Interviewer: How does a binder cover a surface where greasy strand residues lie right beside charged and polar ones? That is the problem posed by this site on a DUF6916 domain-containing protein from unclassified Massilia.

The target sequence, possibly a single domain, is: MSILISAFTLAGFSAHLGSAFTLNGSDGLALTLAEAESLPGQAPGASSFSLIFRGPAHALLEQATHTLAHPAMGLLSLFLVPVGREADGVHYQAIFN

The starting helical minibinder is: SRERRRLLRYMRRFRVQFLEMMEILEEKIEDNEISDEDKEGFEDLKEEAEYYLDEFEGAEELSDSEIEEMYEEMFSIRNALNDLLARIQ

Backbone model:
Amino acid sequence: MSILISAFTLAGFSAHLGSAFTLNGSDGLALTLAEAESLPGQAPGASSFSLIFRGPAHALLEQATHTLAHPAMGLLSLFLVPVGREADGVHYQAIFN
Amino acid sequence: SRERRRLLRYMRRFRVQFLEMMEILEEKIEDNEISDEDKEGFEDLKEEAEYYLDEFEGAEELSDSEIEEMYEEMFSIRNALNDLLARIQ
């Protein structure tokens, strides 16, 4: 039963840290899930969490909802915001409330 | 401390989110794709967001409790901007 409840939860994403999520309809552009964390300072009962995806340094995605494909998680629609440019690539944040 | 650094990291990310979300909302206003009520709500949020964009530049000099308060406010503003975007899409 635990596998079924992991799809869009912190635990679900944490199981896939380091794996590739592929932009749907793109030329195979892949984002690596680099971070999955509970948001700090939450009220009791809140389950908000943050994901950081890392993409290629030279392919900047606009902030928008993107459809990503993952072999285990299927298709996901995530609002991604480019929050930093690093030597290892562009970092995008998605927040689940 | 570790928690202080974590809060600062998230606030840096929220600053970028503020800028990106406000840009989208400004475009909606220019295109007349927003009600008068939502436009007024955005103008209030923009004022709050710009205040914290400015205050965050001095955040390294703040106490841990001041950082926690700023984080909570910035997270709330980020969520309000996101909710507004979702309503007018």

Designer: Binder helix 1 sets arginines against target Glu35 and Glu37, while helix 3 reaches target Leu39, Pro40 and Ile95. All structures and outcomes here are computed, with no experimental confirmation. Each step mutates the best binder so far, the reference, and is compared with it.

Interviewer: What does F14K+N79R do?

Designer: It causes a large predicted loss. In the binder, Phe14 on helix 1 rests against target Ile95, and Asn79 on helix 3 hydrogen-bonds to target Asn97. The variant has no reliable pose. A charge beside nonpolar Ile95 may be costly, but neither mutation is isolated.

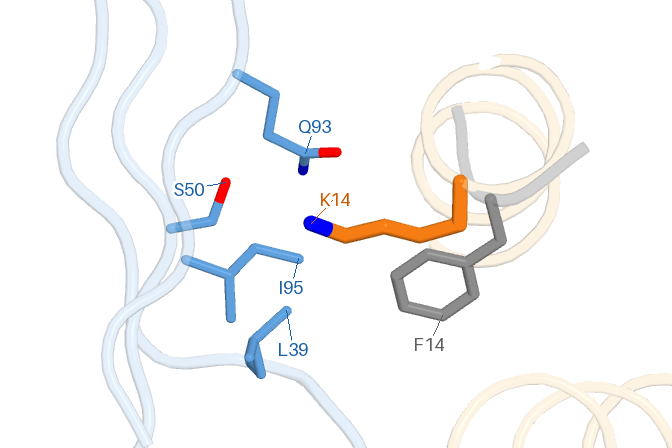
F14K is overlaid on the earlier pose, with the old side chain gray, the new one orange, and target Leu39, Ser50, Gln93 and Ile95 blue. Throughout, dashed lines are the polar contacts of just the one model drawn; the discussion ignores those that don't recur across predictions.

Interviewer: And L7M+Q17H, both on helix 1?

Designer: Predicted binding is greatly reduced. Binder Leu7 lies against target Pro40, while binder Gln17 touches target Val81 and hydrogen-bonds to Gln93. The variant cannot be placed confidently, so the cause is unclear.

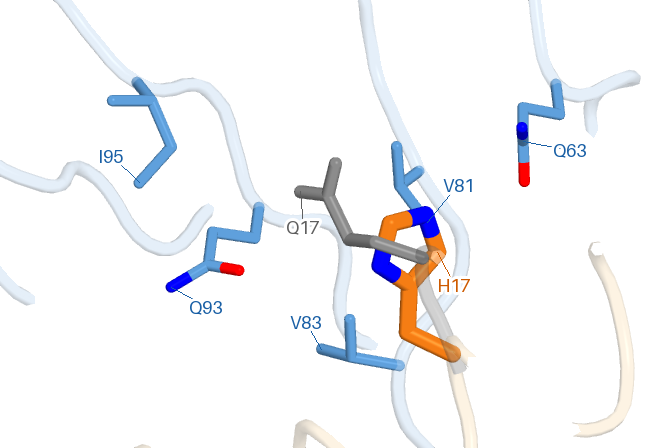
Q17H is shown with target Gln63, Val81 and Gln93.

Interviewer: What about L7V?

Designer: That is a better predicted binder and becomes the reference. Valine keeps the contact with target Pro40. The shorter side chain may fit this loop more comfortably, though the contacts alone don't explain the gain.

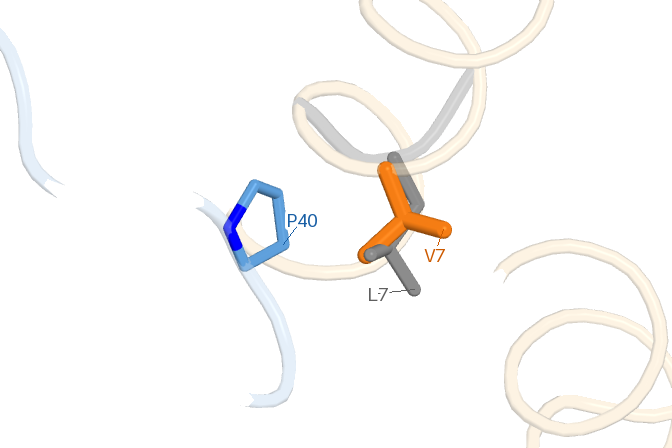
L7V is shown beside target Pro40.

Interviewer: How does M21S+N82V fare?

Designer: Predicted affinity increases, and both are carried forward. On helix 1, Met21 touches target Phe79, whereas Ser21 hydrogen-bonds to target Gln63. On helix 3, Val82 settles against Phe79, which Asn82 only grazes. Binder Leu85 and Ala86 also gain contact with target Gln63 and Phe79, respectively, although helix 1 loses contacts with target Gln93 and Ile95. Pairing hydroxyl with amide and valine with an aromatic ring plausibly helps, but the credit belongs to the pair.

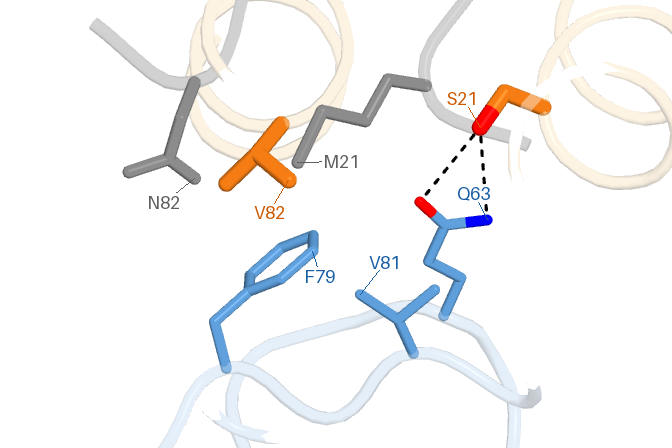
M21S+N82V is shown with target Gln63, Phe79 and Val81.

Interviewer: What happens with the charge reversal E20K?

Designer: Predicted affinity decreases sharply. Either side chain on helix 1 only brushes target Gln63 and Pro82, so local contacts don't explain it. Elsewhere, helix 1 gains contacts while binder Leu85, Ala86 and Gln89 lose theirs with target Gln63 and Phe79, suggesting a shifted pose.

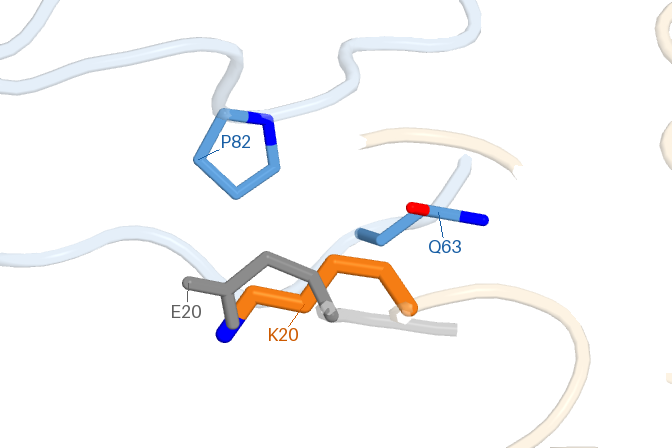
E20K is shown near target Gln63 and Pro82.

Interviewer: And R13F, also on helix 1?

Designer: It is a far poorer predicted binder. Arg13 forms a salt bridge with target Glu35 and lies across Ile52 and Val83. Phenylalanine keeps that nonpolar contact but cannot pair with the acid, which probably matters. Binder Leu85, Ala86 and Gln89 again lose contacts.

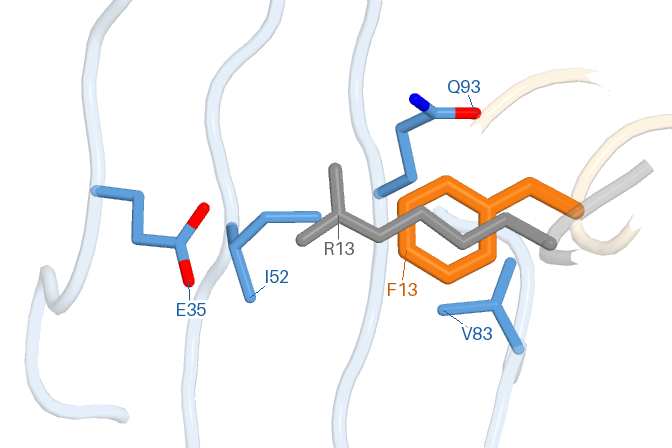
R13F is shown with target Glu35, Ile52, Val83 and Gln93.

Interviewer: What does R6Y give?

Designer: A large predicted loss. Early in helix 1, Arg6 pairs with target Glu37, hydrogen-bonds to the backbone of Ser38 and Leu39, and touches Pro40. The variant has no dependable pose, plausibly because tyrosine lacks arginine's charge and its spread of hydrogen-bond donors.

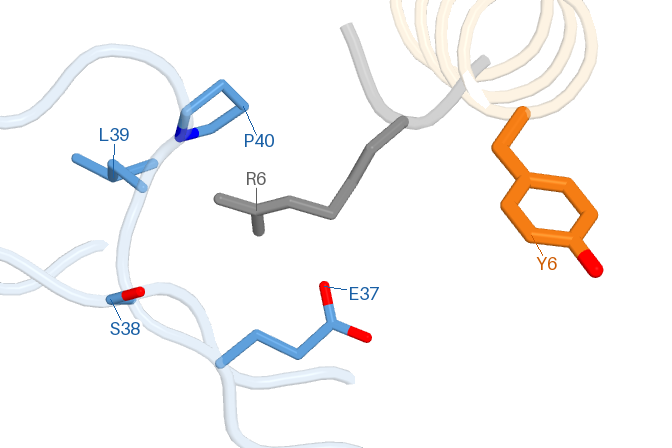
R6Y is overlaid on the earlier pose beside target Glu37, Ser38, Leu39 and Pro40.

Interviewer: How about V7A?

Designer: Predicted binding is much reduced. Valine sits against target Pro40, which alanine hardly reaches, and distant contacts with target Phe79 and Ala64 disappear. Since valine also outperforms leucine, this position seems to prefer an intermediate size.

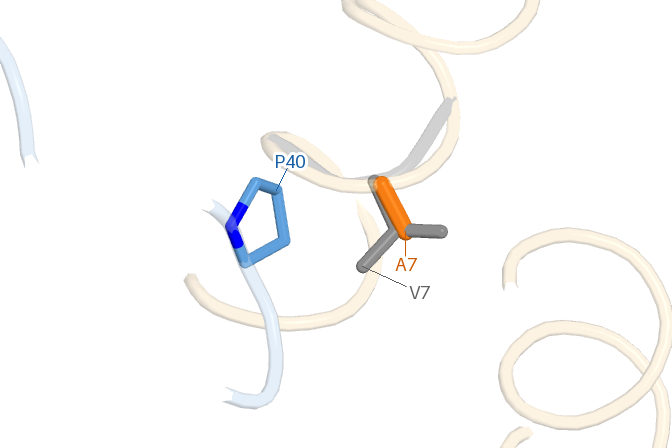
V7A is shown beside target Pro40.

Interviewer: And A86V, on helix 3?

Designer: Predicted affinity falls steeply. Ala86 already touches target Phe79, and with valine no convincing complex emerges. There may be no room for extra methyl groups against the ring.

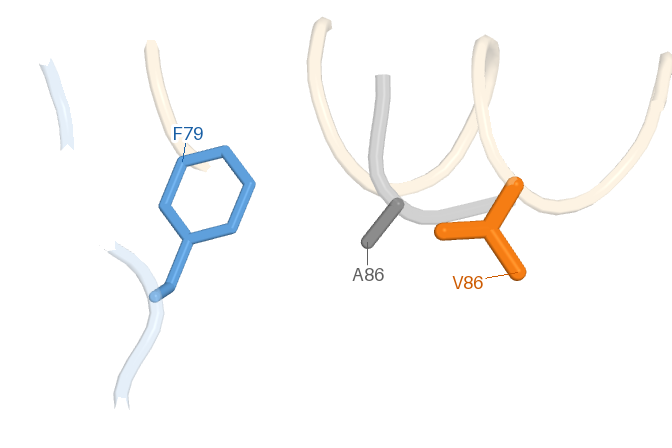
A86V is shown beside target Phe79.

Interviewer: What comes of F75R?

Designer: A much poorer predicted binder. Phe75 on helix 3 covers target Leu39 and Ile95, and the arginine variant's placement is uncertain. Putting a charge over that greasy patch probably costs hydration without enough in return.

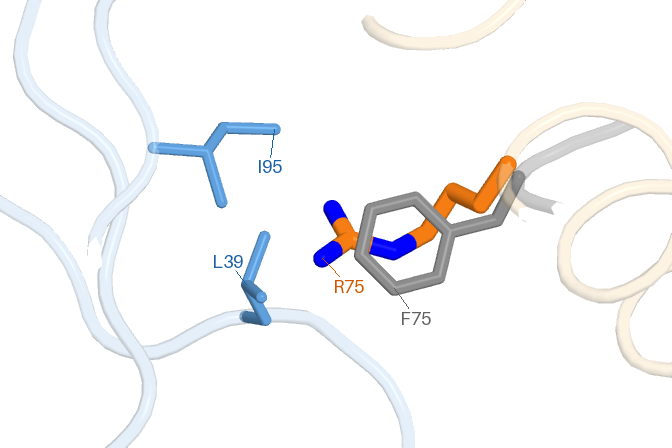
F75R is overlaid on the earlier pose with target Leu39 and Ile95.

Interviewer: What about R13A?

Designer: The predicted loss is large. Alanine still touches target Val83 but gives up Ile52 and the Glu35 salt bridge, and contacts near the binder's C-terminus are lost too. As with phenylalanine, nonpolar contact alone appears insufficient.

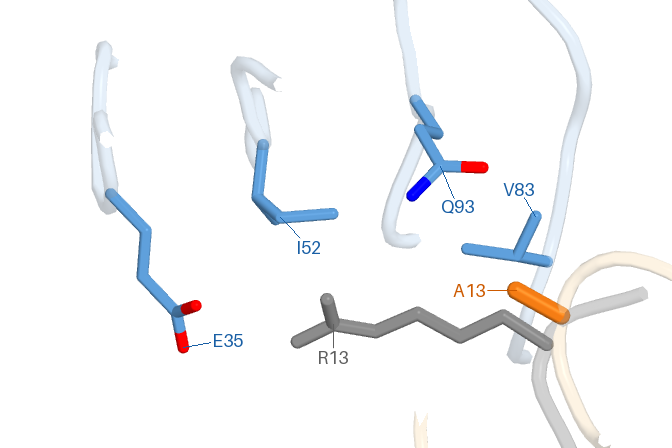
R13A is shown with target Glu35, Ile52, Val83 and Gln93.

Interviewer: And Q17H by itself?

Designer: Predicted binding is improved, making this the reference. Like the glutamine it replaces, His17 hydrogen-bonds to target Gln63 and touches Val81. The benefit may be indirect: binder Glu20 gains a salt bridge with target Arg85, and binder Ile24 meets Gln63. The earlier step containing Q17H included L7M and had a different background, so either difference could account for the contrast.

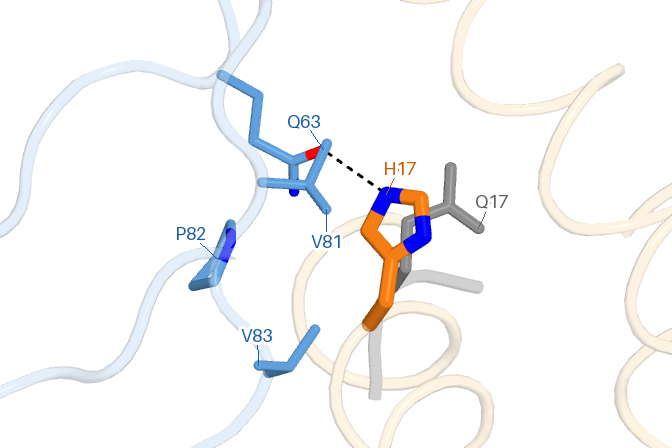
Q17H is shown with target Gln63, Val81, Pro82 and Val83.

Interviewer: How does V16I+E20L do?

Designer: Predicted affinity decreases greatly. On helix 1, Ile16 keeps valine's contact with target Val83 but loses Gly84. Leu20 still touches target Pro82 but cannot form glutamate's salt bridge with Arg85. Either loss could matter, and this step doesn't separate them.

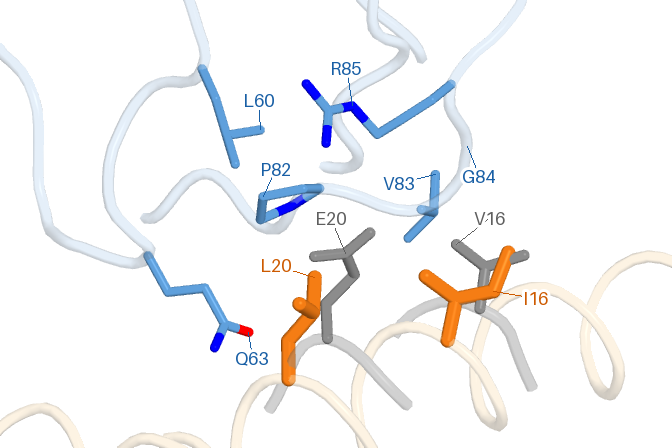
V16I+E20L is shown with target Pro82, Val83, Gly84 and Arg85.

Interviewer: And R13K+V16I?

Designer: That brings a large predicted loss. In the reference, Arg13 and Val16 together span target Glu35, Ile52, Val83 and Gly84. Both mutations look conservative, yet the variant has no trustworthy pose to show what changes.

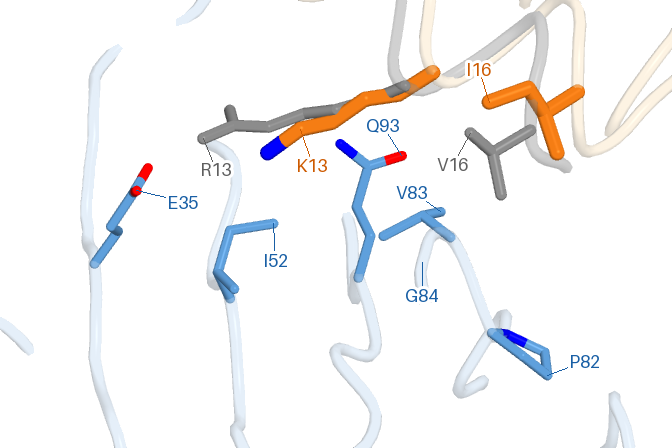
R13K+V16I is shown with target Glu35, Ile52, Val83 and Gly84.

Interviewer: What does R13K do alone?

Designer: It is a far poorer predicted binder, again without a reliable pose, so V16I isn't needed for that loss. Lysine keeps the positive charge, which suggests that arginine's reach and flat guanidinium group matter for engaging target Glu35 while covering Ile52 and Val83.

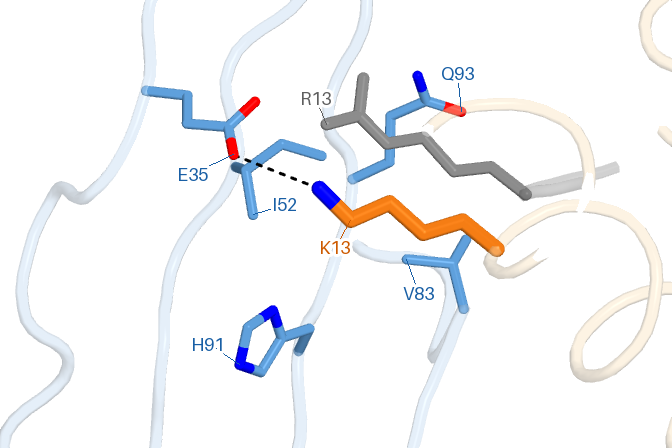
R13K is shown with target Glu35, Ile52, Val83, His91 and Gln93.

Interviewer: How about R78Y, on helix 3?

Designer: Predicted binding is reduced. Tyrosine keeps arginine's contact with target Ile95, adds Val81 and hydrogen-bonds to Gln93, and helix 3 gains other contacts. However, binder Glu20 loses target Arg85, and binder Ile24 loses target Gln63. A closer fit on one helix may come at the other's expense.

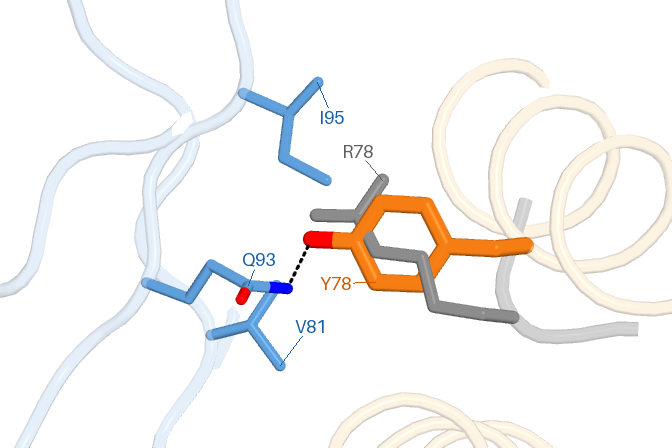
R78Y is shown with target Val81, Gln93 and Ile95.

Interviewer: And S21T?

Designer: Predicted binding is essentially unchanged, so the reference keeps serine. Either hydroxyl hydrogen-bonds to target Gln63. The added methyl seems tolerated, although binder Ile24 loses its contact with that glutamine.

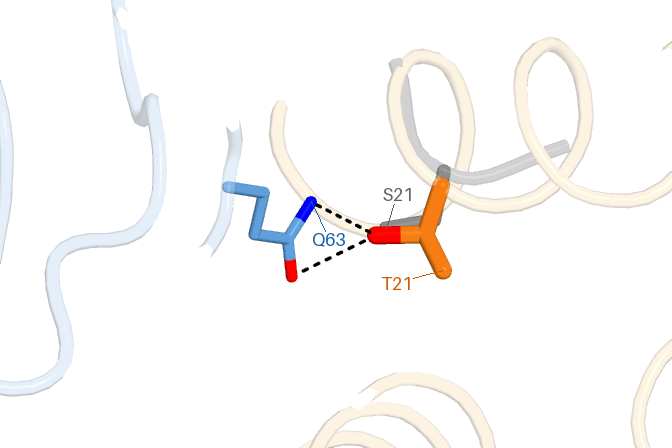
S21T is shown beside target Gln63.

Interviewer: What happens with I24D?

Designer: Predicted affinity drops sharply. Ile24 on helix 1 leans on target Gln63, and the aspartate variant cannot be positioned with confidence. Because the previous step loses that contact at no evident cost, the new charge or aspartate's poor helix propensity may be the greater problem.

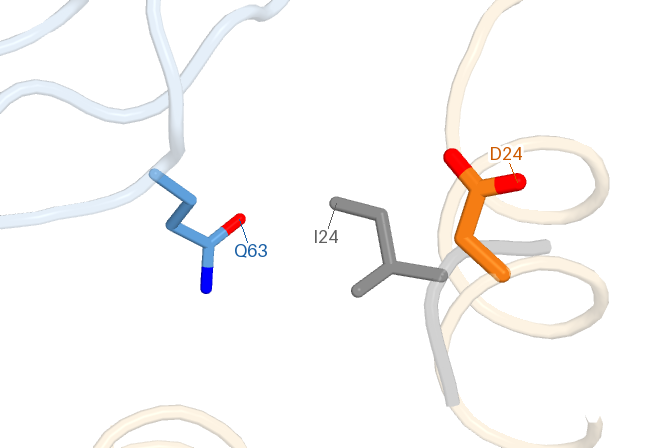
I24D is shown beside target Gln63.

Interviewer: Which design is best overall?

Designer: The one carrying L7V+Q17H+M21S+N82V, a far better predicted binder than the start, with a confidently modelled interface.

Its sequence is: SRERRRVLRYMRRFRVHFLESMEILEEKIEDNEISDEDKEGFEDLKEEAEYYLDEFEGAEELSDSEIEEMYEEMFSIRNALVDLLARIQ

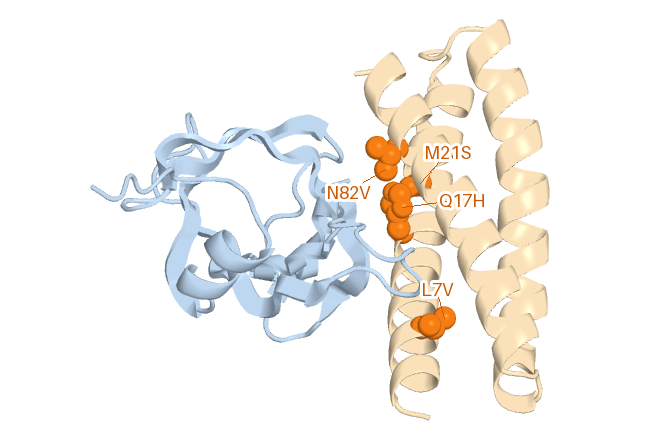
The final complex shows the target in pale blue and the binder in pale orange, with side chains that differ from the start as orange spheres.

Interviewer: So what does this target want from a binder?

Designer: The predictions favor arginine at binder positions 6 and 13, facing target Glu37 and Glu35, and valine at 7 against target Pro40. Around target Gln63, they favor histidine at 17, a small hydroxyl side chain at 21 and isoleucine at 24. Glutamate at 20 can pair with target Arg85. On helix 3, they favor Phe75 over target Leu39 and Ile95, arginine over tyrosine at 78, and compact nonpolar residues at target Phe79: Ala86 and Val82, the latter introduced only alongside Ser21.

They disfavor replacing Arg13, even with lysine, as well as tyrosine at 6, alanine at 7, valine at 86, lysine at 20, and charges in place of Ile24 or Phe75.